# Side-chain replacements in a minibinder against acyl-coenzyme A thioesterase 13

The target was acyl-coenzyme A thioesterase 13 from *Carex littledalei*, possibly a single domain of the protein, and the starting design was a 64-residue minibinder. Every structure and effect described here was computed, and none comes from a binding measurement.

Target sequence: MREELNREQSLSEWAKEGRRWLEASSALGSKIATGGEEVLRALWKGEGGMFNALGLPDLLVSLVENGCARCTLRIPLHLTDENGNWHTGSIAAAIDDVCAAAIVSADGILKISVDFNLSYFSHAKFNEVVEMESRVVEKKGMLTAVVAEVRRKSTGELVAIGRQWMSASKGKKVANSRL

Starting design: MSRDFEFRAKSPDGSELAVKVNVREEDGNKHPRVRVTVISEDGDPEDARALLKFVLILFLSPLQ

Predicted complex (target, then binder):
Amino acid sequence: MREELNREQSLSEWAKEGRRWLEASSALGSKIATGGEEVLRALWKGEGGMFNALGLPDLLVSLVENGCARCTLRIPLHLTDENGNWHTGSIAAAIDDVCAAAIVSADGILKISVDFNLSYFSHAKFNEVVEMESRVVEKKGMLTAVVAEVRRKSTGELVAIGRQWMSASKGKKVANSRL
Amino acid sequence: MSRDFEFRAKSPDGSELAVKVNVREEDGNKHPRVRVTVISEDGDPEDARALLKFVLILFLSPLQ
Repeated sequence: MREELNREQSLSEWAKEGRRWLEASSALGSKIATGGEEVLRALWKGEGGMFNALGLPDLLVSLVENGCARCTLRIPLHLTDENGNWHTGSIAAAIDDVCAAAIVSADGILKISVDFNLSYFSHAKFNEVVEMESRVVEKKGMLTAVVAEVRRKSTGELVAIGRQWMSASKGKKVANSRL
Repeated sequence: MSRDFEFRAKSPDGSELAVKVNVREEDGNKHPRVRVTVISEDGDPEDARALLKFVLILFLSPLQ
């Protein structure tokens, strides 16, 4: 009981940072290449709902602490294909976001994917609720390994697993810029 | 069956990101395995992650 309450206090601080990352990913102001840049800007600078709808719309974050993040998502119609299945690319983007939250909660900095492996096991459909959980599992120098699982909340059945190695880009680039 | 794709983009500061995607579909398996490798040279990490998400969403989502 006290451990759970203490965990909730830590979650309040790190969950706020993890939530800020997830929400802020939709408010990017940087420009990128012509054409694709316009689409990316719409995804990033659209109203929070639009960006979240393409990635992680209206997440309910239940846990973010010490390299672990857990949240739920009710799958909206616009992230599904003609058969009502959640798009594989949207699933991948969701996994990337939840992994980033775990990294921030553990390392206090944003890292980028340098290797990303995905395995899909089943579909999740419009209006289903999925639970996504990620956790840091290994660190080697500037690299951090994170694993994420996406499950139907009602049955616990696996939808997808993602595995990533992520690197600190700014810190690493500062070291590389000595070159 | 295995398919390889590569995307390249420049961030506003001139740095380059390359995203390589490999999609493998095994016979009789309806659930693909996907590996993505990101090669970042010099760039803003938020721009790099946003491009990665853009590539993942648009590329891995089936055309409808």

The binder met the target with a strand and a helix. Its third strand ran along the target strand spanning Ile112 to Tyr120, with backbone hydrogen bonds from binder Val34 and Val36 to target Leu118 and Phe116. The binder helix lay against the target helix that carries Ala93, Asp96 and Asp97, and the binder's tail reached target His87.

A script chose the replacements. Each variant was compared with the parent, meaning the best design up to that point.

## R35Q

Arg35, on the binder's third strand, formed a salt bridge with target Asp115 and rested against Asn117. With glutamine in its place, predicted binding was essentially unchanged, and the parent was kept.

Glutamine is polar but uncharged, so it cannot form a salt bridge. The result suggested that the charge was dispensable, although the variant could not be placed reliably on the target.

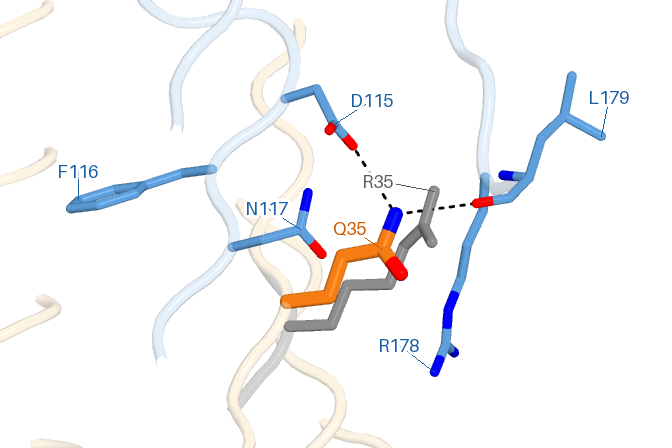
R35Q beside target Asp115, Phe116 and Asn117, with the old side chain in gray, the new one in orange and target residues in blue. The close-ups each come from a single predicted structure, whose polar contacts are dashed; the description keeps to bonds found in a majority of the models.

## K53Y

Lys53, in the binder helix, lay against target Phe51 and Ala93 and paired with Asp97. The tyrosine variant was expected to be a weaker binder and was dropped.

Its position on the target was uncertain. Lysine offers a slender hydrocarbon stem and a charged tip, and a rigid, neutral ring probably could not serve both the nonpolar residues and the aspartate.

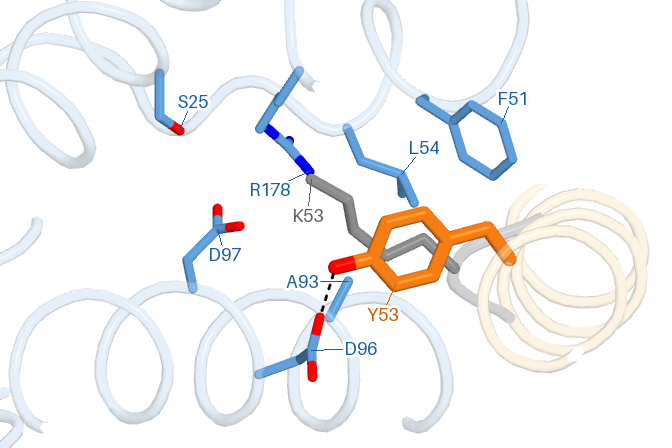
K53Y with target Phe51, Ala93, Asp96 and Asp97.

## L52Y

Binder Leu52, also in the helix, only grazed target Asp96 and Ser113. Computed binding went down when it became tyrosine, so leucine stayed.

No dependable model of the complex emerged, and the slight original contacts do not explain the loss. The larger ring may have crowded the interface or disturbed the binder's own packing.

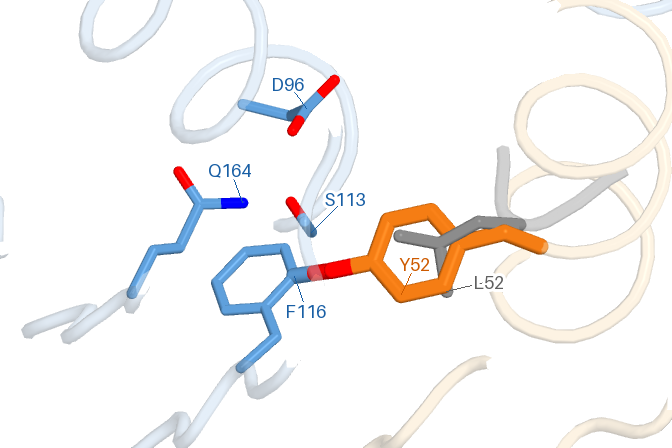
L52Y near target Asp96, Ser113 and Phe116.

## P45T

Pro45, at the start of the binder helix, sat against target Ile112 and Ser169. Its replacement by threonine was predicted to stabilize the complex, and this variant became the parent.

The binder shifted on the target. Thr45 now touched Leu110 and Lys111, while binder Ser40 packed against Ile112 and hydrogen-bonded to Ser169. Removing the constraint of the proline ring may have let this end of the binder settle better, so the benefit need not have come from threonine's own contacts.

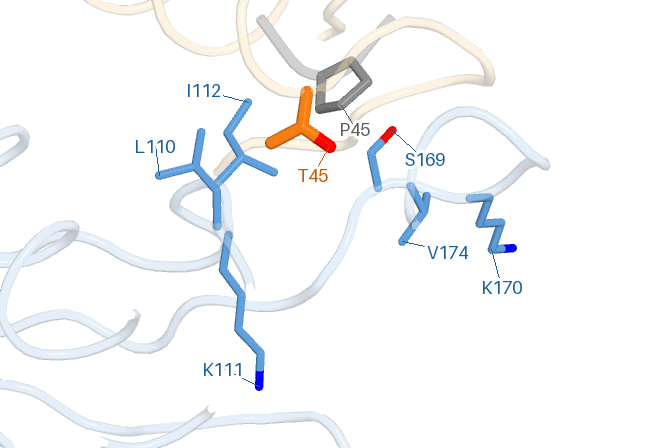
P45T among target Leu110, Lys111, Ile112 and Ser169.

## F54Q

Phe54 of the binder helix leaned on target Trp44. Glutamine was substituted, and predicted binding was improved. The replacement was carried forward.

Gln54 lay against target Phe51 instead. The contacts give no clear reason for the gain, but a flexible side chain with a polar end may suit this spot better than a bulky ring.

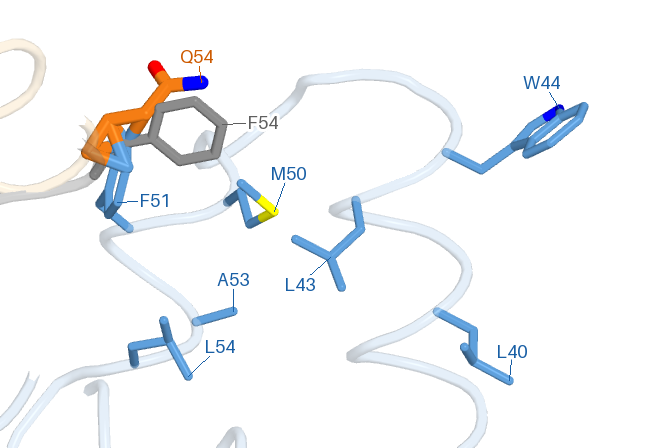
F54Q with target Trp44, Met50 and Phe51.

## K53E

In the parent, binder Lys53 touched target Ala93 and Asp97 and retained its salt bridge to the latter. Changing it to glutamate was predicted to destabilize the complex severely, and lysine was retained.

The variant had no well-defined binding mode. A carboxylate here would face Asp97, with Asp96 close by, probably turning attraction into repulsion. The order of lysine, neutral tyrosine and acidic glutamate was consistent with a preference for positive charge.

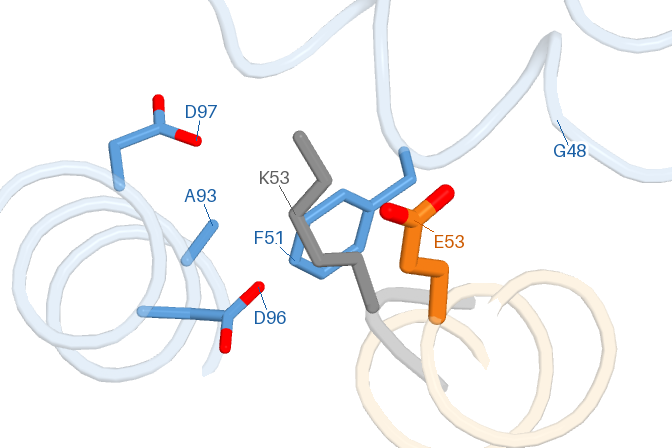
K53E near target Ala93, Asp96 and Asp97.

## T37I

Thr37, on the binder's third strand, made only glancing contact with target Val114 and Asp115. Isoleucine gave what was expected to be a stronger binder, which became the parent.

Ile37 packed against Asp115. Both threonine and isoleucine branch at the beta carbon and suit a strand, but isoleucine is longer. It likely added contact surface while preserving the backbone's shape.

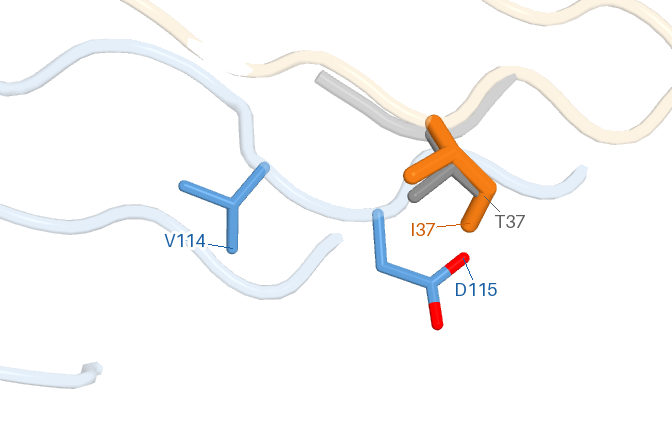
T37I opposite target Val114 and Asp115.

## R49K

Binder Arg49 reached from the helix to target Trp21, Leu110 and Ile112. It also formed salt bridges with Asp96 and Asp97 and hydrogen bonds to the backbone of Asp96 and Lys111. Predicted binding was reduced with lysine, and the parent stood.

Lys49 kept the packing, the Asp96 salt bridge and the bond to Lys111, but lost Asp97 and the Asp96 backbone. Elsewhere, binder Lys53 no longer packed on Asp97, while binder Leu60 gained contact with Gly89. Charge alone seemed insufficient, since arginine's broad guanidinium group can bridge partners that a single amino group cannot reach together.

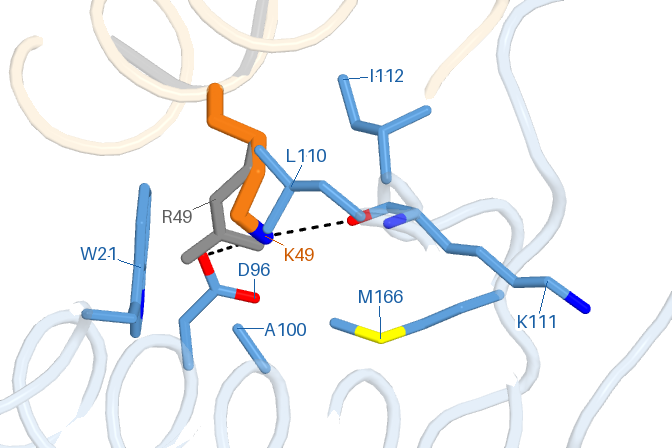
R49K with target Trp21, Asp96, Leu110, Lys111 and Ile112.

## R49E

The same binder arginine, with its links to target Asp96, Asp97 and Lys111, was next replaced by glutamate. Computed binding fell sharply, and the variant was discarded.

The model could not settle on a placement. Glutamate cannot donate arginine's hydrogen bonds, and it would bring negative charge to the aspartate pair. This probably explains why it cost more than lysine did.

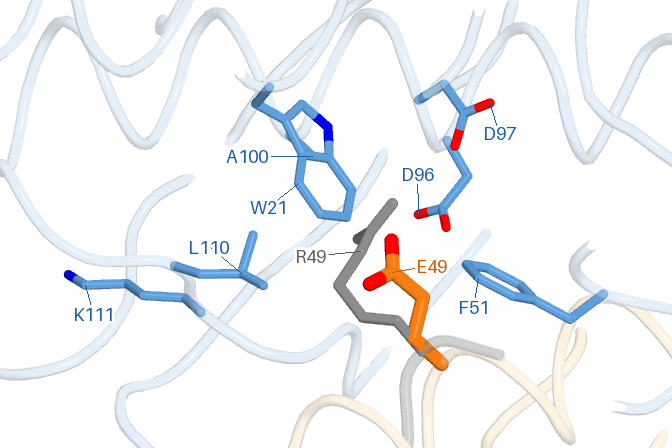
R49E beside target Trp21, Asp96, Asp97 and Lys111.

## R35F

Binder Arg35, still paired with target Asp115 and touching Asn117, was changed to phenylalanine. This was predicted to destabilize the complex, so arginine remained.

Phe35 kept the Asn117 contact but lost the salt bridge. New packing of binder Val36 on Phe116 and binder Leu60 on Gly89 did not compensate. Because glutamine had been tolerated in an earlier parent, lost charge may not be the whole explanation. A nonpolar ring may simply be a poor neighbor for these polar target residues.

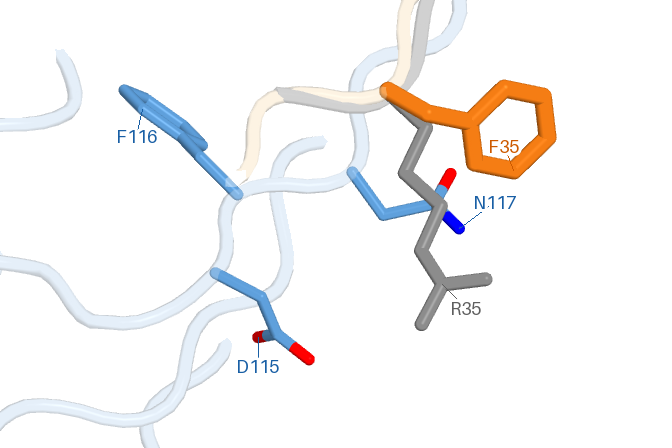
R35F with target Asp115, Phe116 and Asn117.

## L56W

Leu56 of the binder helix nestled against target Ala92 and Phe116. With tryptophan there, the design was expected to be a much weaker binder and was not pursued.

No trustworthy arrangement of the complex was found. Leucine occupied the place where the binder helix met both the target's helix and its strand, and an indole ring was probably too large for it.

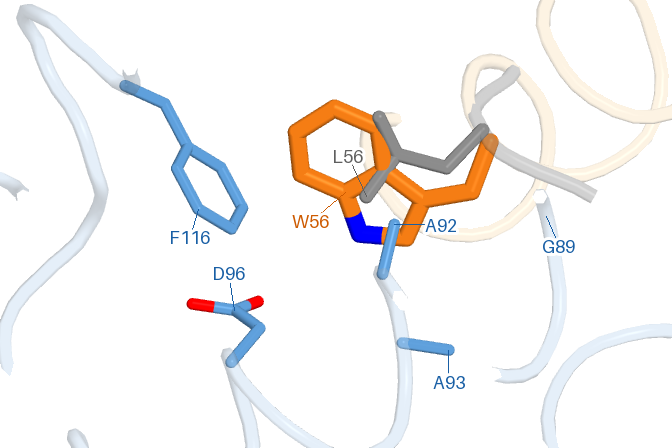
L56W among target Gly89, Ala92, Ala93 and Phe116.

## V36W

Binder Val36 took part in the strand pairing through a backbone hydrogen bond with target Phe116. Tryptophan at this position greatly reduced predicted binding, and the parent was unchanged.

Trp36 made no persistent contact with the target. The backbone bond from binder Pro32 to Tyr120 also disappeared, as did the Arg35 salt bridge to Asp115 and the packing of Lys53 on Asp97. Binder Leu58 picked up target Met50. The bulky ring apparently forced the paired strands apart.

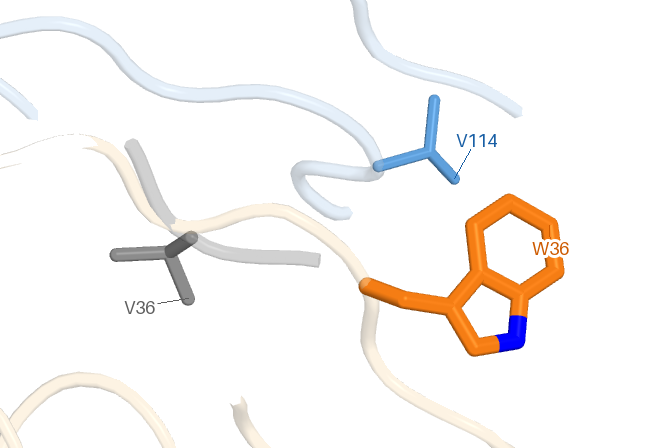
V36W near target Val114, with the old binder laid onto the new pose.

## Q54K

By this stage, binder Gln54 only brushed target Phe51. Lysine left computed binding about where it was, and glutamine was kept.

Lys54 packed on Phe51, binder Asp42 gained a backbone hydrogen bond with Gly171, and binder Leu60 touched Gly89. These additions brought no clear benefit, which suggested that the position accepts either of these flexible polar residues.

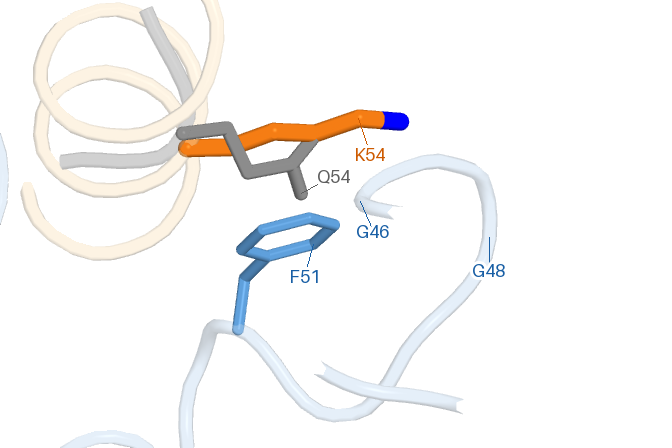
Q54K with target Gly46, Gly48 and Phe51.

## Q64V

Gln64, the binder's C-terminal residue, hydrogen-bonded to target Asp81 and Thr88 and to the backbone of Trp86 and Thr88. It also packed on His87 and Thr88. Computed binding went up with valine, and the variant took over as parent.

Val64 gave up the hydrogen bonds and packed against Thr88 and Tyr120. Binder Val34 also gained Tyr120, binder Leu60 moved from Thr88 to Gly89, and binder Leu56 lost Phe116. Hydrogen bonds at a mobile chain end compete with water and may have been worth less than compact nonpolar packing.

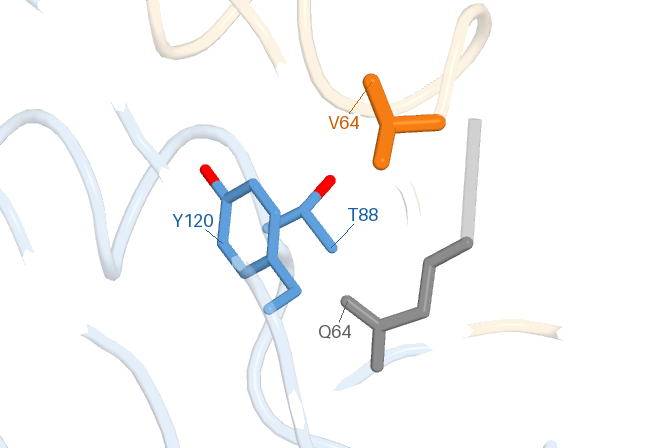
Q64V beside target Thr88 and Tyr120, with the old binder laid onto the new pose.

## S15E, V36L, V38I and L58Q

This variant combined four replacements. Binder Ser15, on the second strand, and Leu58, in the helix, had no lasting target contacts. Binder Val36 was backbone-bonded to target Phe116, while Val38 was backbone-bonded to Val114 and packed on Ser113 and Val114. Together the replacements were predicted to stabilize the complex, and all were kept.

Leu36 preserved its backbone bond and added packing on Phe116, and Ile38 made the same contacts as valine. Glu15 stayed clear of the target, Gln58 skimmed Trp44 and Phe51, and binder Leu56 gained Ala93. Modest enlargement along the strand may have filled space without the disruption seen with tryptophan, but no single replacement can be credited.

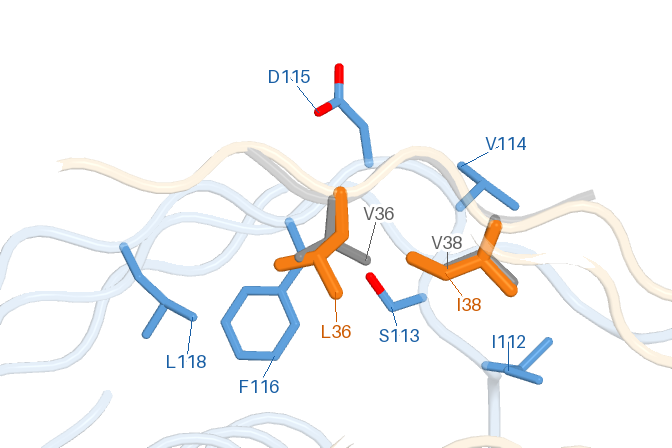
V36L and V38I along target Ser113, Val114, Asp115 and Phe116.

## The resulting design

The best design carried S15E, V36L, T37I, V38I, P45T, F54Q, L58Q and Q64V. It was expected to be a far stronger binder than the starting design, and its interface was modelled with confidence.

Final design: MSRDFEFRAKSPDGEELAVKVNVREEDGNKHPRVRLIIISEDGDTEDARALLKQVLIQFLSPLV

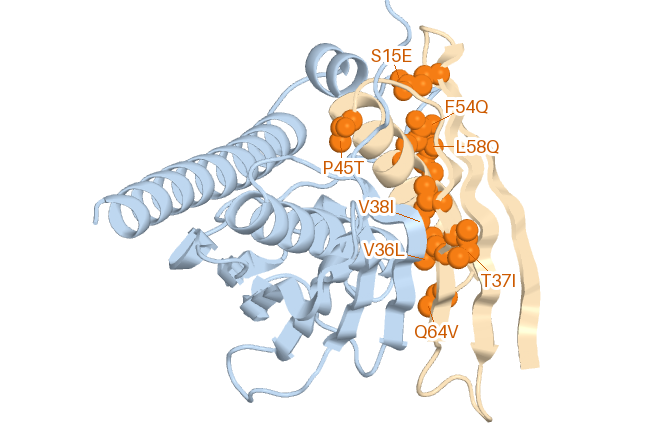
The final complex, with the target in pale blue, the binder in pale orange and the side chains that differ from the start as orange spheres.

## What the target wants from a binder

The predictions favor a binder that pairs its backbone with target Val114, Phe116, Leu118 and Tyr120. Medium-sized aliphatic side chains suited binder positions 36 to 38, with the best individual evidence for isoleucine at 37. Position 35, facing target Asp115 and Asn117, did best with arginine or, less certainly, glutamine.

On the helix, the predictions favor positive charge toward target Asp96 and Asp97, specifically arginine at binder position 49 and lysine at 53. Binder Leu56, Ile57 and Leu60 supplied nonpolar packing around target Gly89, Ala92 and Ala93, although only Leu56 was varied. Toward the edges, threonine was preferred to proline at 45, a flexible polar residue suited 54, and valine at 64 fitted against target Thr88 and Tyr120.

The largest predicted losses came from glutamate at binder position 49 or 53 and tryptophan at 36 or 56. Aromatic rings at 35, 52 and 53 were also disfavored.